The target was YycN, a putative N-acetyltransferase from the Terrabacteria group of bacteria, and the sequence used may cover only one domain of it. The binding site ran across strands and loops to the end of a helix, offering greasy side chains, exposed backbone and a few charges.

Target sequence: MVILEPMTEVDFQNYLEPAIAEYAQENITNGAWTEETALERARKQYTELLPQGRATPSHFLFTIVEASQQQKVGILWFALEEKQGQSTAFVYDVSIEERYQRHGYGSQAFREMEKKIQELGISKISLHVFGQNHAAQQMYKKLGYVATSMVMSKVLDHE

Starting sequence of the 64-residue minibinder: MLRIVQLNKNLFVLFLKIKDKKGNTKYRAVWVEYDEDGGPIIKSHSPALTEKEKEELIKKLESQ

Folding the sequences together gives this model.
Amino acid sequence: MVILEPMTEVDFQNYLEPAIAEYAQENITNGAWTEETALERARKQYTELLPQGRATPSHFLFTIVEASQQQKVGILWFALEEKQGQSTAFVYDVSIEERYQRHGYGSQAFREMEKKIQELGISKISLHVFGQNHAAQQMYKKLGYVATSMVMSKVLDHE
Amino acid sequence: MLRIVQLNKNLFVLFLKIKDKKGNTKYRAVWVEYDEDGGPIIKSHSPALTEKEKEELIKKLESQ
């Protein structure tokens, strides 16, 4: 069983630089960004999303804690937004540390988040997942998420 | 864009636009607090409000 604890400032600072680096790498991997520009692009996007850090209004950043051992196992970040005249939630990041993966903690954290969001009367949660992140895609399918659009690419051979 | 009322440097209220069971537009006020040790934390939320009730609450909060 996991609980969602709001991040402390220390937790946030420890989260931020590795998260930016990982986001940059995922965009290099999917071909969207070059190695020369990826890190700066990622930092810029994070700065634009969180201009006041973890105190940015409508953004909620959590440490995922396994309750029996009080073990920090991951993070979860969502924001409340307005789209098409309705308040919705968008999940910006979820990650479980490698040594704690395959214990269901990601799914448990999502179910806890969904309860919180549903209690507020919000009926829609959206997210983005990279095409190469097959584990996350499988978890989201099990939780009942469906793809609403996809961008697909092929690198053509020369010969 | 969400309507936000800042009450002090550590406390604000979000106004969410939601639907009730019949599909009518309603609003939910959400009190959110944070400090140096943690947050933001949802402290409480209102019942579903009409637009008139939401506007009355905003005026009350802003007059304090």

The binder began by laying its strands across this surface. Its second strand ran past target L80, S87, L120 and I122, while its third and fourth approached target F60 and the loop from R54 to S58. All structures and binding effects here were computed rather than measured, and could be mistaken. Each step was made on the working design, meaning the best so far, and compared with it.

## Step 1: L16R

Binder L16, on the second strand, rested against target L80, S87, L120 and I122. With L16R, predicted affinity went sharply down. No reliable bound arrangement emerged, so there were no new contacts to inspect. Arginine probably suited this patch poorly, since burying a charge among hydrocarbon side chains costs it the company of water. The working design kept L16.

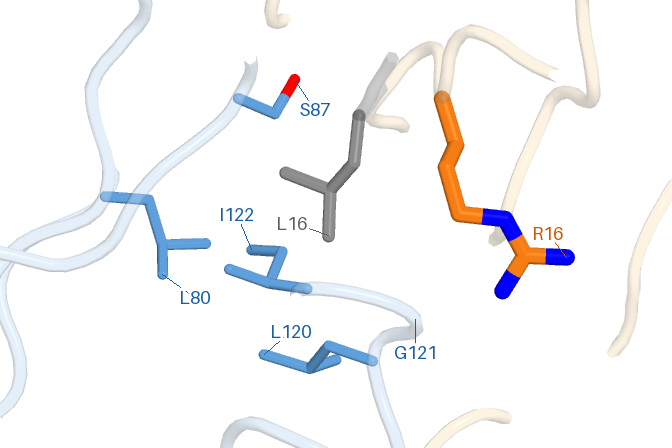
L16R is shown near target L80, S87, L120 and I122, with the old side chain gray, the new one orange and target residues blue. The close-ups each come from a single predicted structure, whose polar contacts are dashed; only those that persist from model to model count as bonds in the text.

## Step 2: Y34M/G38E

Binder Y34, on the third strand, leaned on target A55, while G38, on the fourth, only grazed target M7, T8 and R54. The computed verdict on Y34M/G38E was that binding worsened. The complex could not be placed with confidence. Losing the aromatic ring or the flexibility of glycine might have been responsible, but the two could not be separated, and neither replacement was kept.

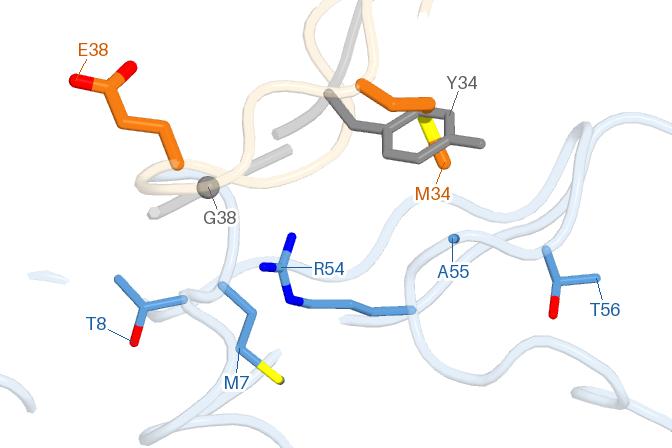
Y34M/G38E is shown beside target M7, T8, R54, A55 and T56.

## Step 3: L16M

This step returned to binder L16 and its neighbours, target L80, S87, L120 and I122. After L16M, the complex was expected to form less readily. Methionine still reached L80, S87 and I122 but missed L120. Binder L14 also lost touch with target F60, and binder K17 with target G85. Being hydrophobic was apparently not enough, and the branched tip of leucine may have filled the space better than a flexible, unbranched chain. Leucine stayed.

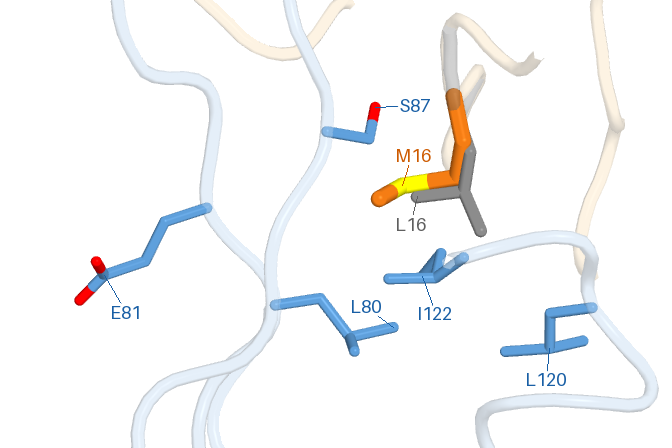
L16M is shown among target L80, S87, L120 and I122.

## Step 4: I18T/R28L

Binder I18, on the second strand, lay against target G121. Binder R28, on the third, pressed on target L120 and hydrogen-bonded to its backbone. On the prediction, I'd call I18T/R28L a heavy loser for binding, and it was dropped. It gave no trustworthy pose. Leucine cannot make a side-chain hydrogen bond and threonine offers less greasy surface than isoleucine, so either could have loosened the hold on the end of the target helix.

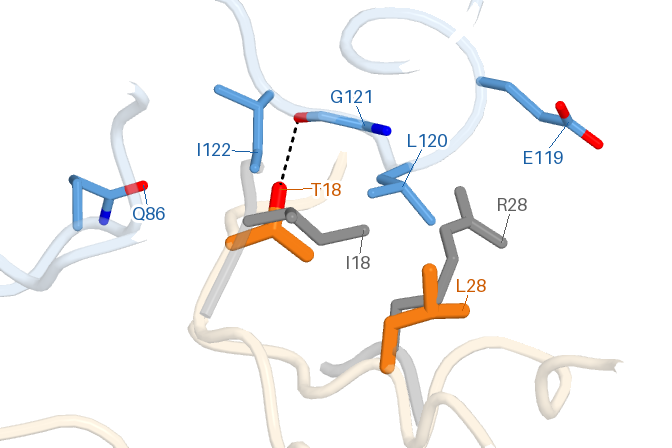
I18T/R28L is shown near target E119, L120, G121 and I122.

## Step 5: K17R

Binder K17 touched target G85, and its backbone hydrogen-bonded to target S87, pairing the binder's second strand with a target strand. K17R left the design a stronger predicted binder. Arginine preserved those contacts, added packing on target Q86 and formed a salt bridge with target E82. Its longer reach and broad, flat tip probably let it engage more of this polar turn. K17R entered the working design.

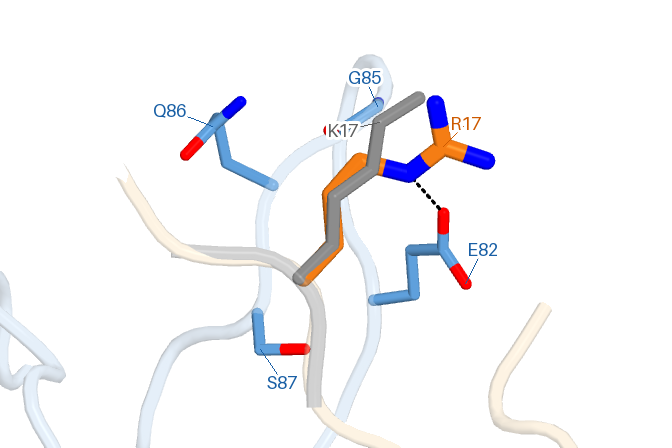
K17R is shown beside target E82, G85, Q86 and S87.

## Step 6: Y34R/P40N

Binder Y34 sat against target A55, and P40, on the fourth strand, against target F60. What followed from Y34R/P40N was a predicted enhancement of binding. R34 kept the A55 contact and added a hydrogen bond to its backbone. N40 touched A55 and F60 and hydrogen-bonded to the backbone of target T56 and H59. Elsewhere, binder D37 gained a backbone hydrogen bond to target R54, while binder F12 slipped off target P57.

A loop often exposes backbone groups that lack partners, and both new side chains could supply them, which may explain the gain. Neither could take the credit alone, and both were carried forward.

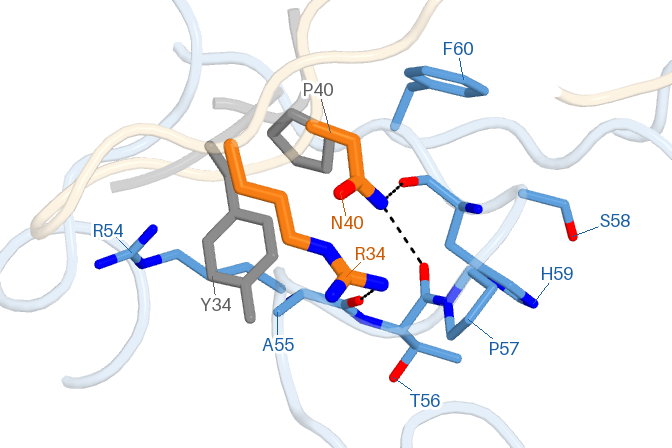
Y34R/P40N is shown along target R54, A55, T56, H59 and F60.

## Step 7: L2I

Binder L2, in a loop at the start of the chain, contacted target L80 and E81. With L2I, predicted affinity was flat. Isoleucine met the same two residues, suggesting that this peripheral spot was indifferent to where the side chain branched. The working design retained L2.

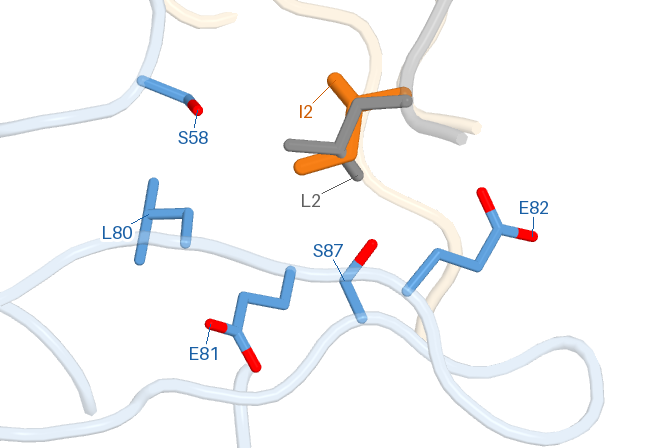
L2I is shown next to target L80 and E81.

## Step 8: G39N

Binder G39, on the fourth strand, made only a glancing contact with target R54. The verdict on G39N was that modelled binding worsened. Yet asparagine packed on target P6 and hydrogen-bonded to R54 and the backbone of target M7, and binder G38 gained a backbone hydrogen bond with target A55. Binder R34, however, lost its own bond to A55.

The contacts did not readily explain the decline, though a side chain here may have strained the local backbone. Extra contacts were no guarantee of a better design, and G39 stayed.

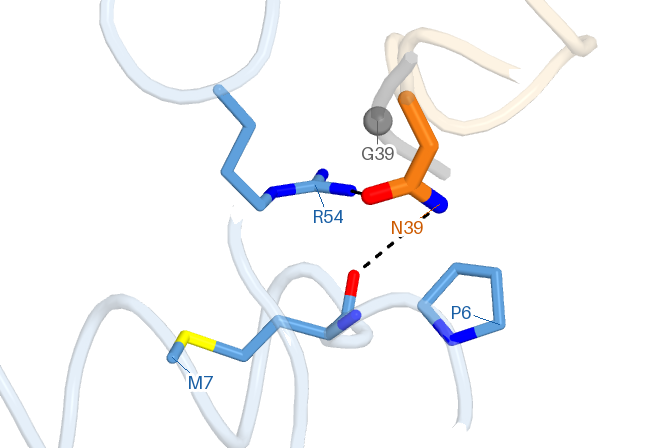
G39N is shown near target P6, M7 and R54.

## Step 9: L16I/G38P

Binder L16 lay among target L80, S87, L120 and I122, while G38 just brushed target R54. With L16I/G38P, the complex was predicted to form far less readily. I16 held three of those neighbours but lost L80. The backbone of P38 hydrogen-bonded to R54, binder D37 gained a contact with target T8, and binder G39 bonded to the backbone of target M7.

Isoleucine branches closer to the backbone than leucine and may have fitted less well, while proline may have stiffened a place that needed flexibility. The blame could not be divided, and both were discarded.

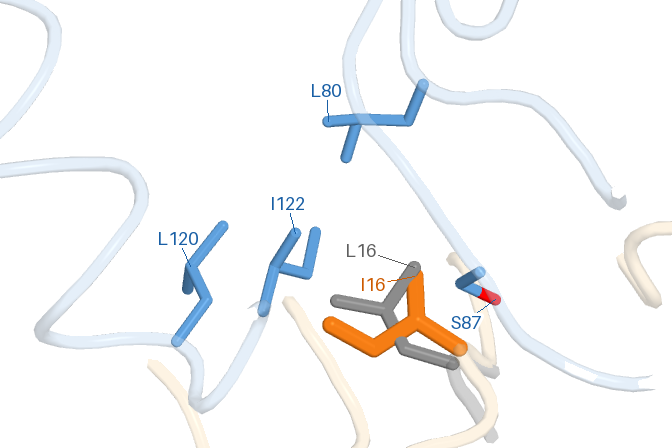
L16I is shown among target L80, S87, L120 and I122.

## Step 10: R17Q

In this comparison, binder R17 touched target G85 and made its backbone hydrogen bonds to target S87, though the E82 salt bridge was not evident. I'd call R17Q neutral for predicted binding. Glutamine kept those contacts, packed on target Q86 and hydrogen-bonded to the backbone of G85. Since an uncharged residue matched arginine, which had beaten lysine, a flat hydrogen-bonding tip probably mattered more than positive charge. R17 remained.

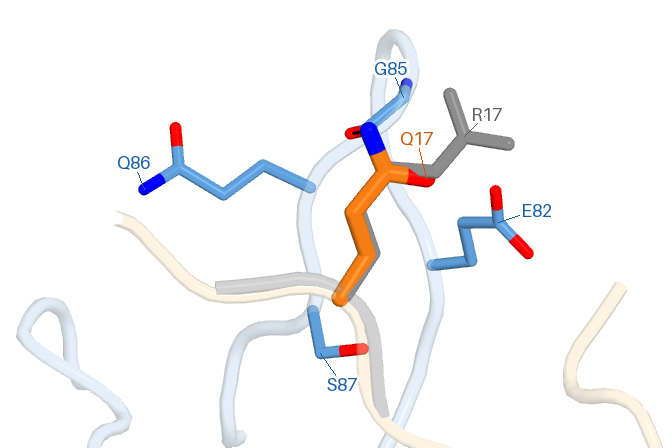
R17Q is shown beside target E82, G85, Q86 and S87.

## Step 11: D37E

Binder D37, in a loop, made a salt bridge and a backbone hydrogen bond with target R54. D37E left the design an about equally good binder in the prediction. Glutamate lost both interactions and only skimmed target M7, T8, E9 and R54. Those bonds may have been worth little, as is common where water competes for charged groups. The working design kept D37.

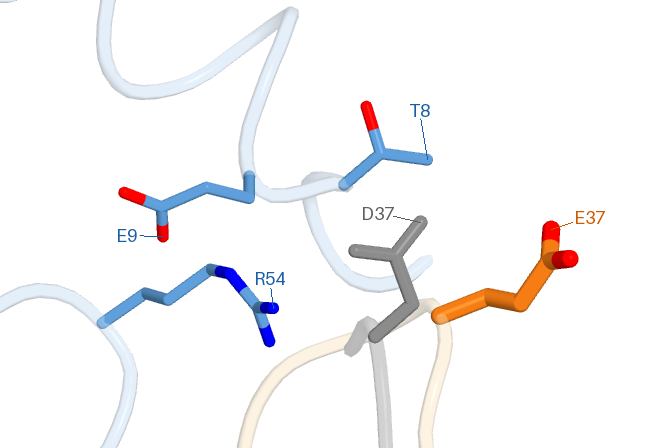
D37E is shown near target T8, E9 and R54.

## Step 12: L16F/K19L

Both positions lay on the binder's second strand, L16 against target L80, S87, L120 and I122, and K19 against target Q86. The computed consequence of L16F/K19L was a severe impairment of binding. F16 lost L80, L19 found no lasting partner, and binder R17 lost its backbone-to-backbone bond with S87. New contacts from binder F12 to target P57 and binder G39 to target M7 did not compensate.

The bulky ring may have pushed the paired strands apart, although losing lysine could also have contributed. Neither replacement was kept.

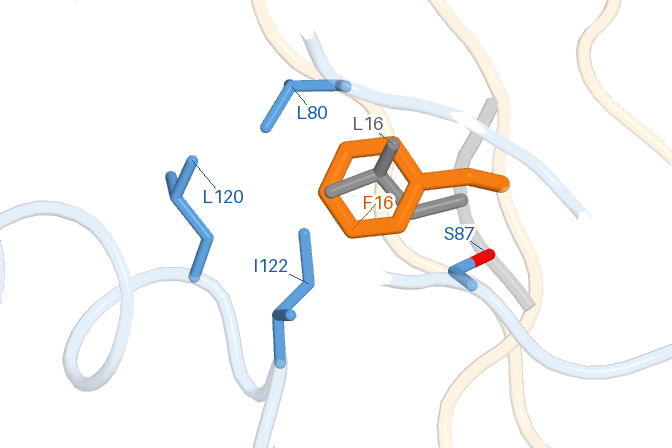
L16F is shown among target L80, S87, L120 and I122.

## Step 13: I4A/L16D

Binder I4, on the first strand, scarcely reached target P57, whereas L16 was surrounded by target L80, S87, L120 and I122. With I4A/L16D, predicted affinity dropped steeply, and no dependable pose was found. A short, charged aspartate in a greasy patch was the likelier cause, echoing L16R, but shrinking I4 might also have unsettled the binder's fold. The pair was set aside.

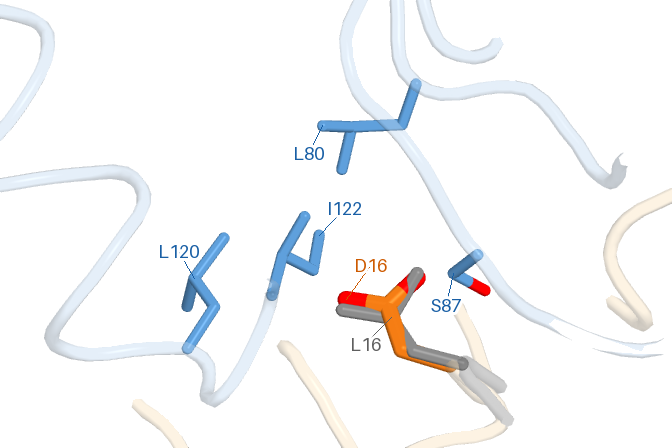
L16D is shown near target L80, S87, L120 and I122.

## Step 14: F12Y

Binder F12, on the second strand, by now had only a faint contact with target P57. The verdict on F12Y was that predicted binding improved. Tyrosine packed on P57 and hydrogen-bonded to the backbone of target S58, although binder N40 lost its contact with target A55. The only chemical addition was a hydroxyl, which probably tethered the ring to the loop and held it against the proline. F12Y joined the working design.

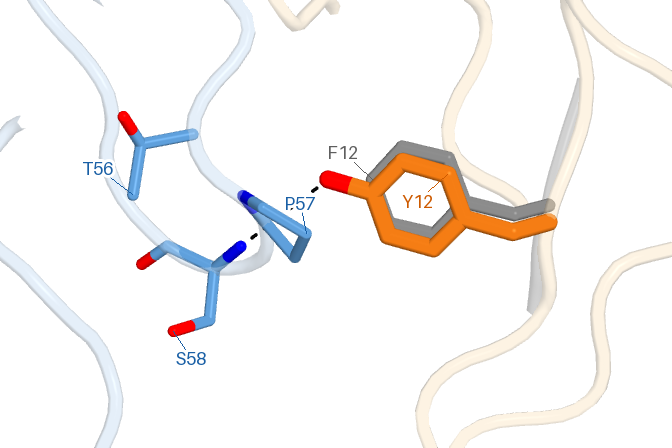
F12Y is shown beside target T56, P57 and S58.

## Step 15: R34P/D37E

Binder R34 packed on target A55 and hydrogen-bonded to its backbone. Binder D37 touched target E9 and held target R54 by a salt bridge and a backbone hydrogen bond. After R34P/D37E, the complex was expected to form less readily. P34 had no steady contact with the target. E37 kept the aspartate's interactions and added a hydrogen bond to the E9 backbone, and binder N40 regained A55.

Because D37E alone had been neutral earlier, proline was the likelier culprit: it gave up the A55 contacts and tends to disrupt strands. Neither replacement was adopted.

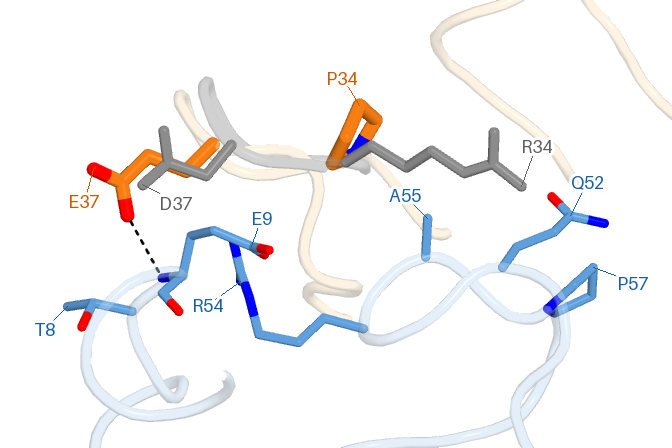
R34P/D37E is shown near target T8, E9, R54 and A55.

## Step 16: L2I/N10K

Both were binder loop positions, L2 touching target L80 and E81, and N10 having no regular target partner. I'd call L2I/N10K a draw for predicted binding. I2 reproduced the leucine's contacts, as before, and K10 stayed clear of the target, which probably explained the indifference. The working design was unchanged.

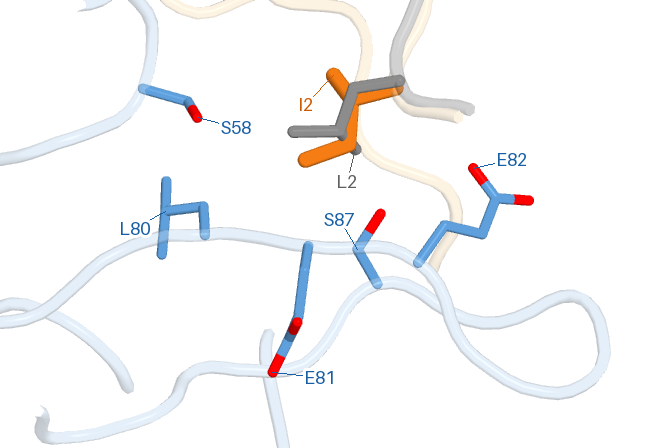
L2I is shown next to target L80 and E81.

## What the target wanted

The best design overall came from step 14 and carried F12Y/K17R/Y34R/P40N. It was predicted to bind far better than the starting design, with a confidently modelled interface.

Final sequence: MLRIVQLNKNLYVLFLRIKDKKGNTKYRAVWVERDEDGGNIIKSHSPALTEKEKEELIKKLESQ

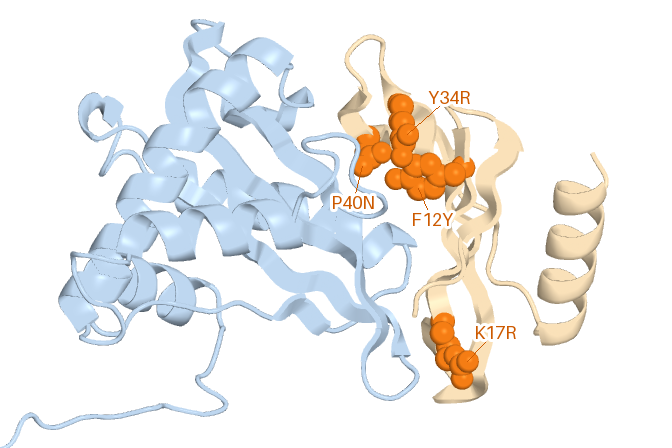
The whole final complex is shown with the target pale blue, the binder pale orange and the side chains that differ from the start as orange spheres.

The predictions favored a hydrophobic centre bordered by hydrogen bonds to the target's backbone. At the centre, leucine at binder position 16 suited target L80, S87, L120 and I122. Arginine and methionine each did worse alone, and isoleucine, phenylalanine and aspartate all appeared in much poorer pairs. Next door, position 17 paired with the S87 backbone and did best with arginine or glutamine. Binder I18 and R28, at target G121 and L120, seemed worth preserving, though they were tested only together. Binder V30 and H45 on target L120, and V32 and I42 on target F60, supplied further packing but were never varied.

Along target R54 to F60, the predictions favored side chains that both packed and hydrogen-bonded to backbone: tyrosine at binder position 12, and arginine at 34 together with asparagine at 40. Binder positions 2, 10 and 37 tolerated the replacements tried. The things to avoid were charge or a different shape at position 16, asparagine at 39, probably proline at 34 and, less certainly, replacing the glycine at 38.